# Fitting a minibinder to an anti-sigma factor antagonist

Target, an anti-sigma factor antagonist from Rubrobacteraceae (possibly one domain of it): MDLHTAPKFQGAVERAAENESVGAVVVDLEEVAFMDSTALSSLMRSKDTLDQRGISLRLAAPSRAVERIFSVTGFQDYFDIFPSREAAIPA

Starting design, a 91-residue minibinder: MEKELKKLAKKFFKAAEKILKKAKKASGKNKREAKLEAIYELRSQVIQFAMAMMAIVDANGGGDVEKEAALREFVRELRKRMLKVEDLILN

Computed backbone of the complex, before any changes:
Amino acid sequence: MDLHTAPKFQGAVERAAENESVGAVVVDLEEVAFMDSTALSSLMRSKDTLDQRGISLRLAAPSRAVERIFSVTGFQDYFDIFPSREAAIPA
Amino acid sequence: MEKELKKLAKKFFKAAEKILKKAKKASGKNKREAKLEAIYELRSQVIQFAMAMMAIVDANGGGDVEKEAALREFVRELRKRMLKVEDLILN
């Protein structure tokens, strides 16, 4: 595995972007075991970009380690976080 | 541990001041884009700082509820201050 998770994270964002037809992009974090500062910064930039387009960014299935990173960095309330991919898909 | 955290904080604030100063010097056609980039850089610095603090806390007795709560509160206040800096960059 790379020294950071940025390439693996970018792949997750690209898969989520393919679902924007429903006015939302769901990023599935299930396979993301670690998130460094570069990956978290990229996620914030993506959310800002999507918000400007009126598209919601939804994060699904973060591991406990990833959830702690959100909590410690104070960005847990900035993101829309869901326990599973299914829960994150708009009804 | 406190001396390490204070040293890290001073480094962070110095980096933040450089970002703000660079953004205020921006002019011409790229002024808006330079300001937005400075905001993303500032957010990245906050994330890097928070994660570095978390690593220091973990190395000095991870799992201490009081230390983790203190870290989260410090980062929350830091983010509030950085949001004001972001407003200064845009205005």

The target site is mostly helical. It combines nonpolar side chains, including Leu40, Met44, Ile69, Val72 and Phe75, with small polar ones and the charged Arg45, Asp48 and Arg68. Loops contribute Met35, Asp36 and Gly74. The binder meets this surface with its second and third helices.

All structures and outcomes here come from computational prediction, not measurement. Each step edits the binder, starting from the best design so far, and only improvements are carried forward.

## Step 1: E37R

Which is predicted to bind more tightly, the E37R variant or the starting design?

Result: Neither; they look equivalent. Glu37, on the binder's second helix, forms a salt bridge with target Arg45, whereas arginine finds no lasting partner. That bridge appears dispensable here.

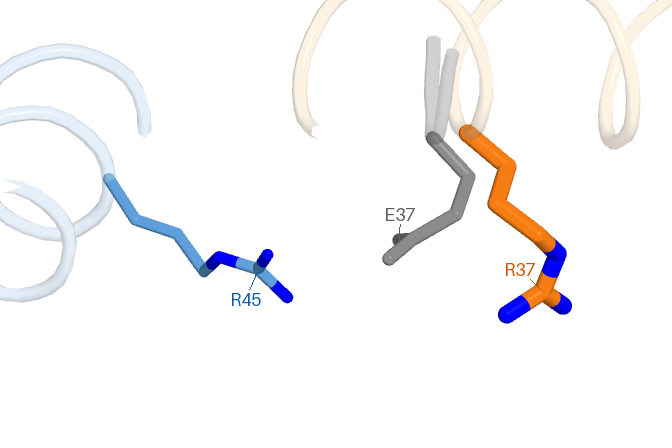
E37R beside target Arg45, with the old side chain in gray, the new one in orange and the target in blue. Only one of the repeated predictions is pictured each time, with dashes for its possible hydrogen bonds; only those that persist from model to model count as bonds in the text.

## Step 2: E68R

Would E68R strengthen the binder's grip?

Result: No, the predicted grip weakens. Glu68, on the binder's third helix, pairs with target Arg68, and the variant cannot be placed reliably on the target. Turning an attraction into repulsion between two arginines is a likely cause.

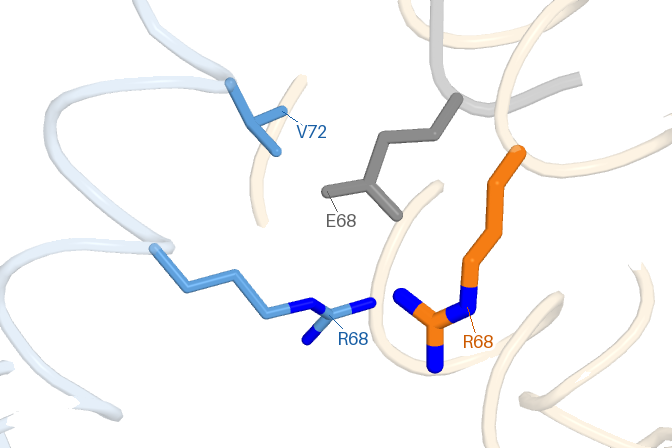
E68R with target Arg68 and Val72.

## Step 3: E37D, R43M and R79Y

Would E37D, R43M and R79Y together be a gain or a loss for binding?

Result: A large predicted loss. Beforehand, binder Glu37 and Arg43 form salt bridges with target Arg45 and Asp48 respectively, while binder Arg79 hydrogen-bonds to the backbone of target Gly74. The variant's placement is uncertain, and no single edit can be blamed.

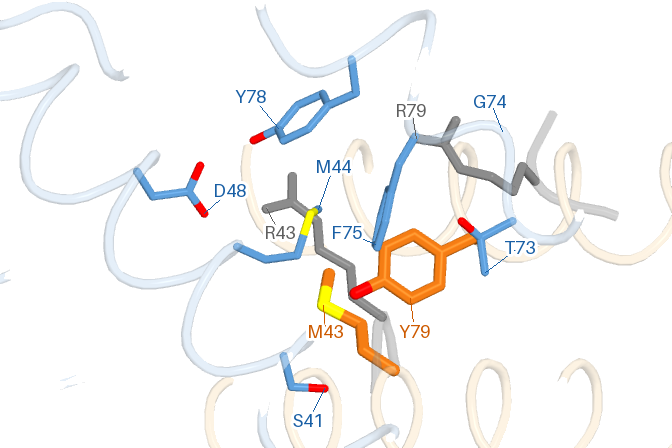
R79Y and R43M with target residues including Met44, Asp48, Gly74 and Phe75.

## Step 4: D58M

Suppose D58M is introduced. What happens to binding?

Result: Predicted binding decreases. Asp58, on the binder's second helix, forms a salt bridge with target Arg68. Methionine still lies against that arginine but offers no charge, and binder Met54 loses contact with it. Together with step 2, this suggests that target Arg68 prefers acidic partners.

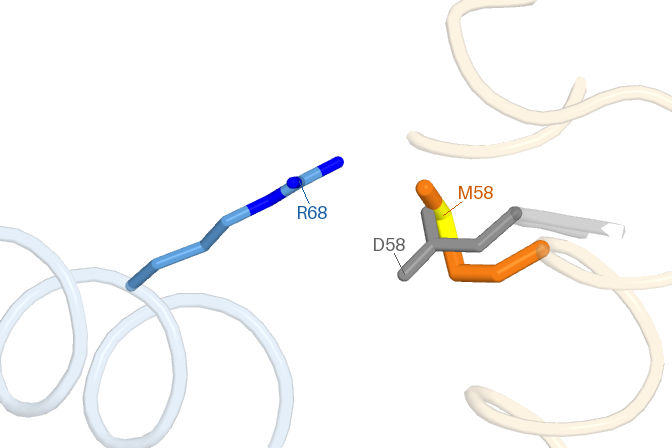
D58M with target Arg68.

## Step 5: I47L

At a best estimate, does I47L strengthen, weaken or preserve binding?

Result: Preserves it, by this prediction. Binder Ile47, in the second helix, rests against target Ser37, Leu40, Ser41 and Phe75. Leucine trades the serines for target Thr73 but keeps the nonpolar partners, which may be why it does about as well.

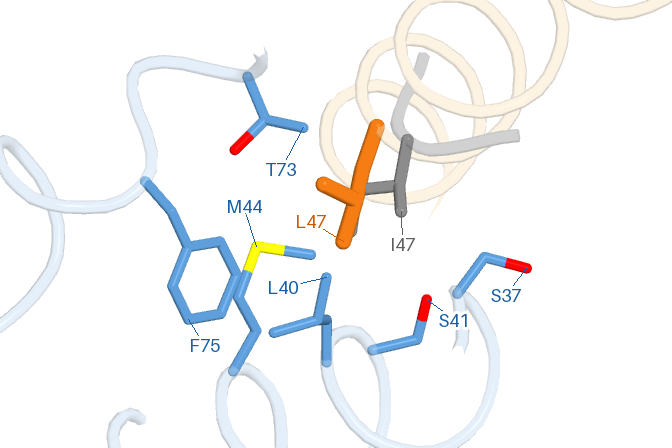
I47L with target Ser37, Leu40, Ser41, Met44, Thr73 and Phe75.

## Step 6: M51F

What is the predicted effect of M51F on binding?

Result: Positive. Binder Met51, in the second helix, contacts target Asp36, Ser37 and Ile69. Phenylalanine keeps these and reaches target Met35, so its broad, rigid ring probably fills the space beside the loop better. Although binder Arg79 loses contact with target Phe75, M51F is carried forward.

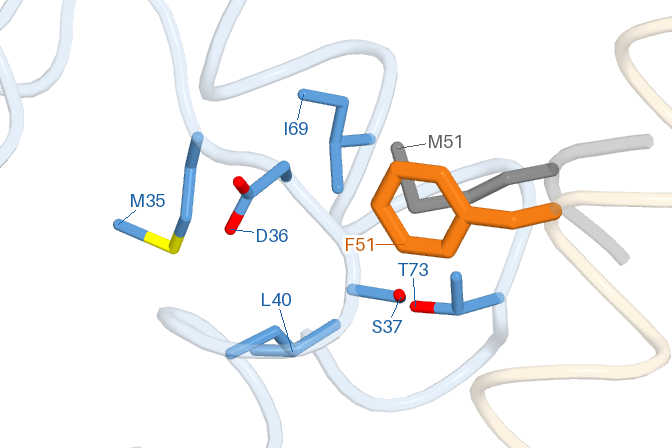
M51F with target residues including Met35, Asp36, Ser37 and Ile69.

## Step 7: E37V

Which is predicted to bind more tightly, the E37V variant or the best design so far?

Result: The best design so far. Valine gives up the bridge to target Arg45, and binder Tyr40 no longer leans on target Asp48. Arginine loses the same bridge harmlessly in step 1, so the cause may instead be the Tyr40 change or valine's poor fit to a helix.

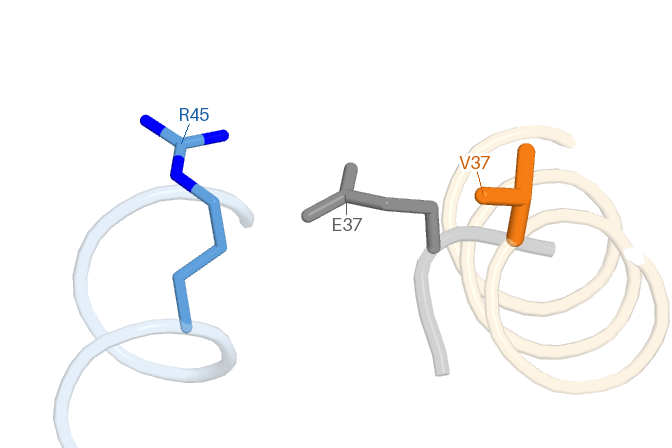
E37V with target Arg45.

## Step 8: Q48L, A50S and R72W

Would Q48L, A50S and R72W together tighten the grip?

Result: No, they loosen the modelled grip. Binder position 48 only grazes target Ser37 either way, and position 50 stays against target Thr73. The clearest change is at binder Arg72, where tryptophan loses a hydrogen bond to target Ser71 and contact with Val72. This may contribute, but the edits are not separated.

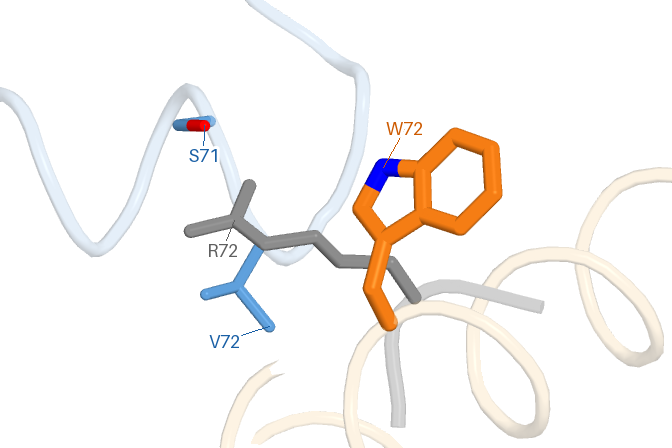
R72W with target Ser71 and Val72.

## Step 9: V46I, F51Y and E68K

Are V46I, F51Y and E68K together a gain or a loss for binding?

Result: A large computed loss. The variant has no dependable bound arrangement to inspect. Lysine removes an acidic partner of target Arg68, echoing step 2, but the hydroxyl added to binder Phe51 or extra bulk at the previously unengaged Val46 could also matter.

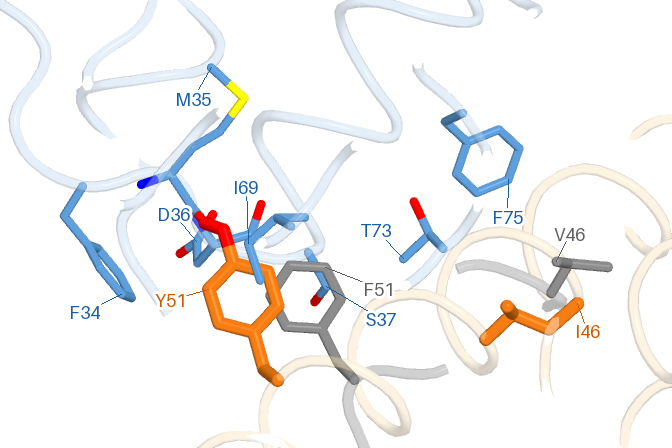
F51Y and V46I with target residues including Met35, Ile69, Thr73 and Phe75.

## Step 10: F51I

If F51I is introduced, what happens to binding?

Result: It is predicted to decrease. Binder Phe51 spans target Met35, Asp36, Ser37 and Ile69, while isoleucine retains only Asp36. Binder Met54 picks up target Ile69, but binder Ile47 loses target Ser41 and Met44. A shorter, branched side chain seems to lack the necessary reach.

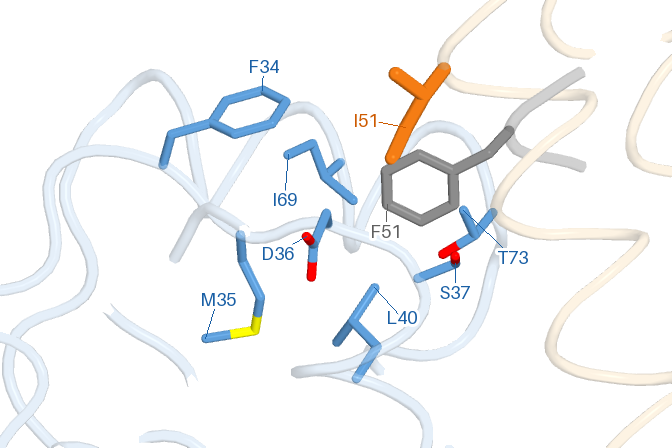
F51I with target residues including Met35, Asp36, Ser37 and Ile69.

## Step 11: A50L, D58E and V75T

Do A50L, D58E and V75T together strengthen, weaken or preserve binding?

Result: They weaken it, by the computed estimate. Binder Leu50 still meets target Thr73, and binder Glu58 keeps the bridge to target Arg68. Binder Thr75 retains valine's contacts and adds a hydrogen bond to the backbone of target Val72. Further contacts appear elsewhere, so the contacts leave this loss unexplained.

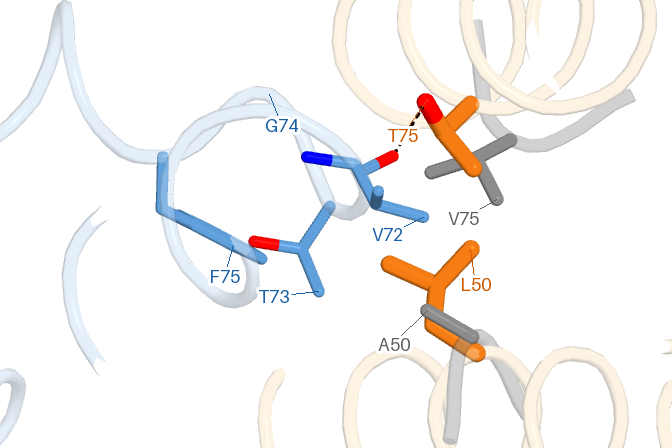
V75T and A50L with target Val72, Thr73, Gly74 and Phe75.

## Step 12: L36M, R43I and R72Y

What effect on binding is expected from L36M, R43I and R72Y?

Result: Negative. Binder Met36 hardly reaches the target, Ile43 loses arginine's bridge to target Asp48, and position 72 switches its hydrogen bond from target Ser71 to Arg68. The salt bridges of binder Glu37 and Glu68 also vanish. The combined loss of charge pairing is a plausible cause.

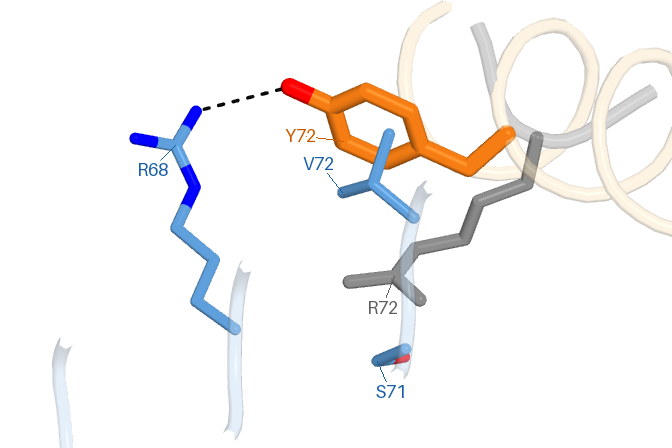
R72Y with target Arg68, Ser71 and Val72.

## Step 13: V46Y

Compare the V46Y variant with the best design so far: which is predicted to bind more tightly?

Result: The V46Y variant. Val46, on the binder's second helix, makes no consistent contact with the target. Tyrosine lies against target Thr73 and Phe75 and hydrogen-bonds to the Thr73 backbone. Its ring and hydroxyl apparently outweigh contacts lost by binder Val75 and Arg79. V46Y is carried forward.

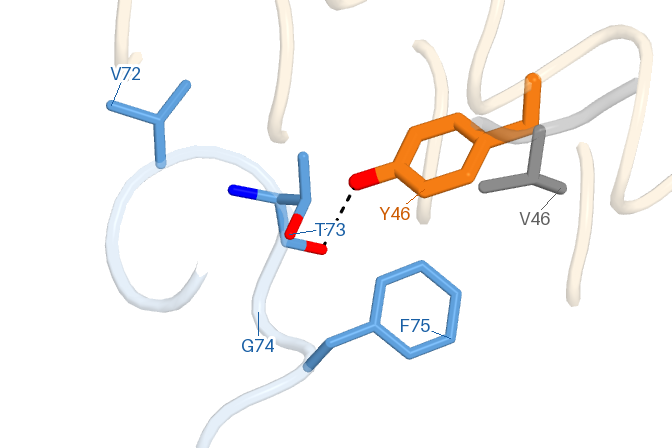
V46Y with target Val72, Thr73, Gly74 and Phe75.

## Step 14: Y40F

Would Y40F strengthen the binder's hold?

Result: No, predicted binding stays roughly where it is. Binder Tyr40, on the second helix, contacts target Met44 and Arg45 and hydrogen-bonds to Asp48. Phenylalanine loses only Asp48, suggesting that the hydroxyl adds little. Tyr40 stays in the best design so far.

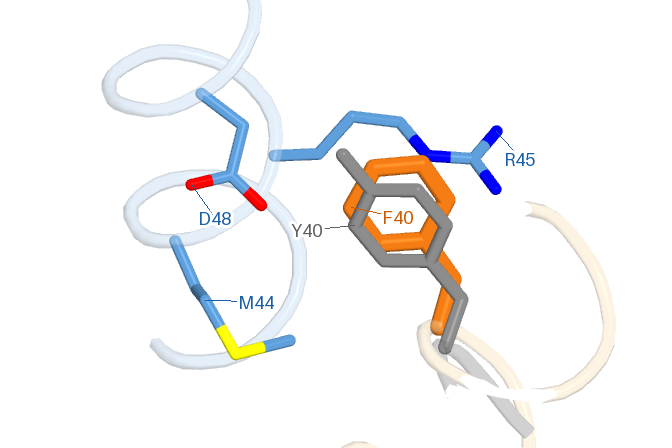
Y40F with target Met44, Arg45 and Asp48.

## Step 15: L36E, Y40F and S44V

Would L36E, Y40F and S44V together be a gain or a loss for binding?

Result: A predicted gain, and all three are carried forward. Binder position 36 remains unengaged, Phe40 again drops target Asp48, and Val44 brushes target Ser41 and Met44 where serine brushes only Ser41. Since Y40F alone is neutral, the other edits probably contribute, but the contacts do not show how.

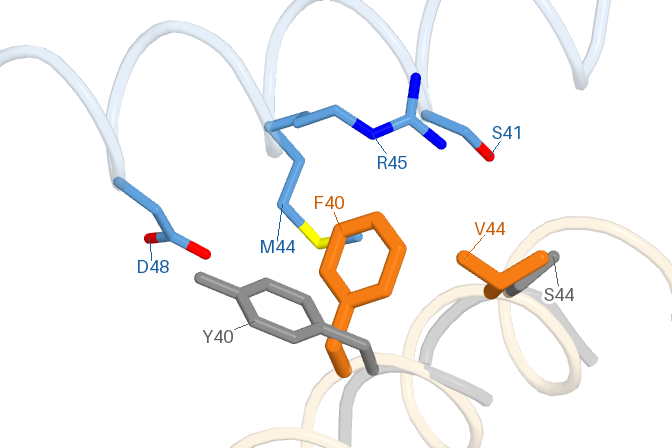
Y40F and S44V with target Ser41, Met44, Arg45 and Asp48.

## Step 16: V75F

What happens to binding when V75F is introduced?

Result: Modelled binding decreases. Either side chain at this position on the binder's third helix meets target Val72, and binder Glu68 and Arg79 even gain contacts. The ring may be awkward to accommodate, though the contacts offer no explanation.

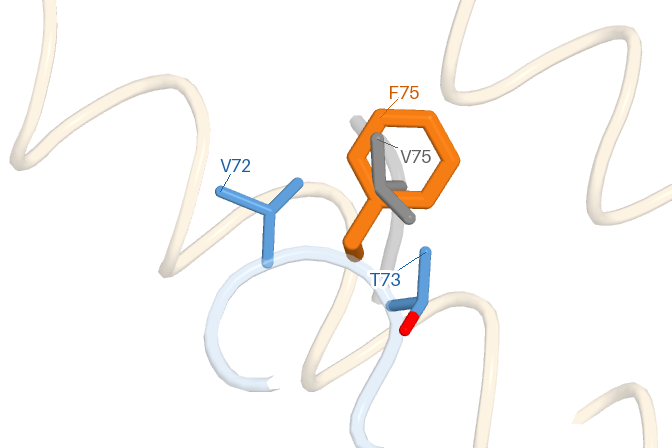
V75F with target Val72 and Thr73.

## Step 17: F40Y

Is F40Y expected to strengthen, weaken or preserve binding?

Result: It preserves predicted binding. Both rings sit against target Met44 and Arg45, and the restored hydroxyl does not recover its bond to target Asp48. As in step 14, the two look interchangeable, and binder Phe40 stays.

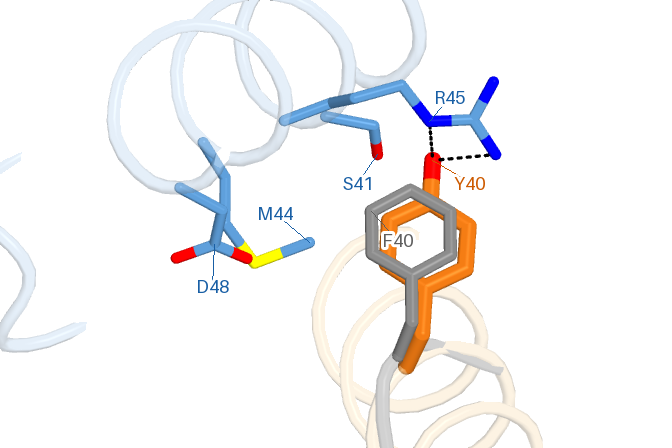
F40Y with target Ser41, Met44, Arg45 and Asp48.

## Step 18: Y46L

Briefly, what is the predicted effect of Y46L on binding?

Result: Strongly negative. Leucine loses tyrosine's contacts with target Thr73 and Phe75, including the backbone hydrogen bond. New contacts from binder Ala50, Met54 and Val75 do not compensate. Like valine, leucine has no hydroxyl and seems too short to reach this patch.

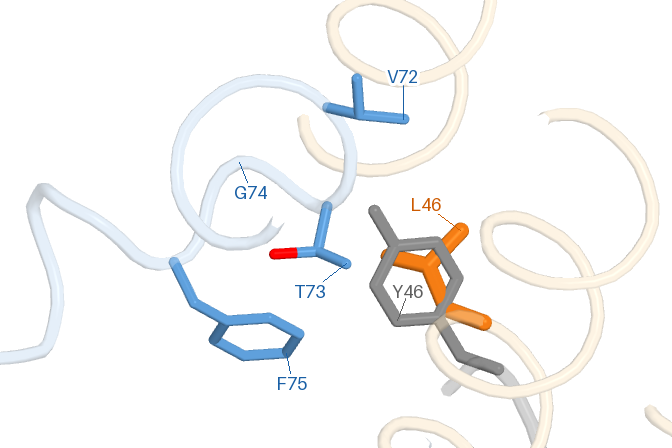
Y46L with target Val72, Thr73, Gly74 and Phe75.

## What this target wants from a binder

The best design overall comes from step 15 and carries L36E, Y40F, S44V, V46Y and M51F. It is predicted to bind far better than the start, with a confidently modelled interface.

Final sequence: MEKELKKLAKKFFKAAEKILKKAKKASGKNKREAKEEAIFELRVQYIQFAFAMMAIVDANGGGDVEKEAALREFVRELRKRMLKVEDLILN

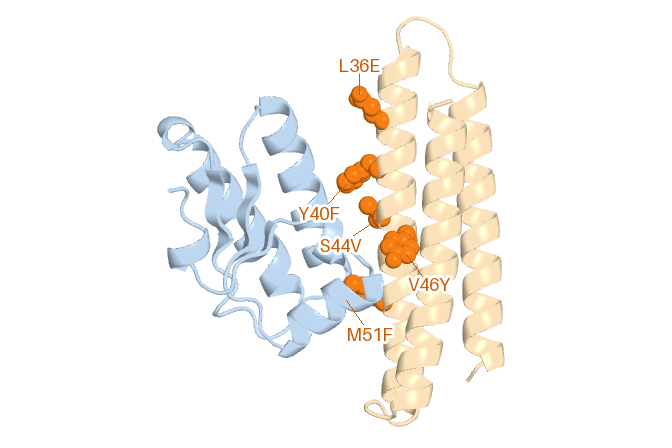
The final complex, with the target in pale blue, the binder in pale orange and side chains that differ from the start as orange spheres.

The predictions most clearly favor two aromatic residues on the binder's second helix. Tyr46 reaches target Thr73 and Phe75 and bonds to the backbone, while Phe51 covers target Met35, Asp36, Ser37, Leu40 and Ile69. Between them, binder position 47 accepts isoleucine or leucine, and position 40 takes phenylalanine or tyrosine against target Met44 and Arg45.

They also favor acidic binder residues, Asp58 and Glu68, around target Arg68. Nearby, binder Met54, Leu71 and Val75 give target Val72 a nonpolar setting, and binder Arg72 hydrogen-bonds to target Ser71 despite lying near the like charge of target Arg68.

The predictions argue against smaller aliphatic residues at binder positions 46 and 51, removing or reversing the negative charge at 58 or 68, valine at 37 and phenylalanine at 75. Added contacts alone do not guarantee better predicted binding.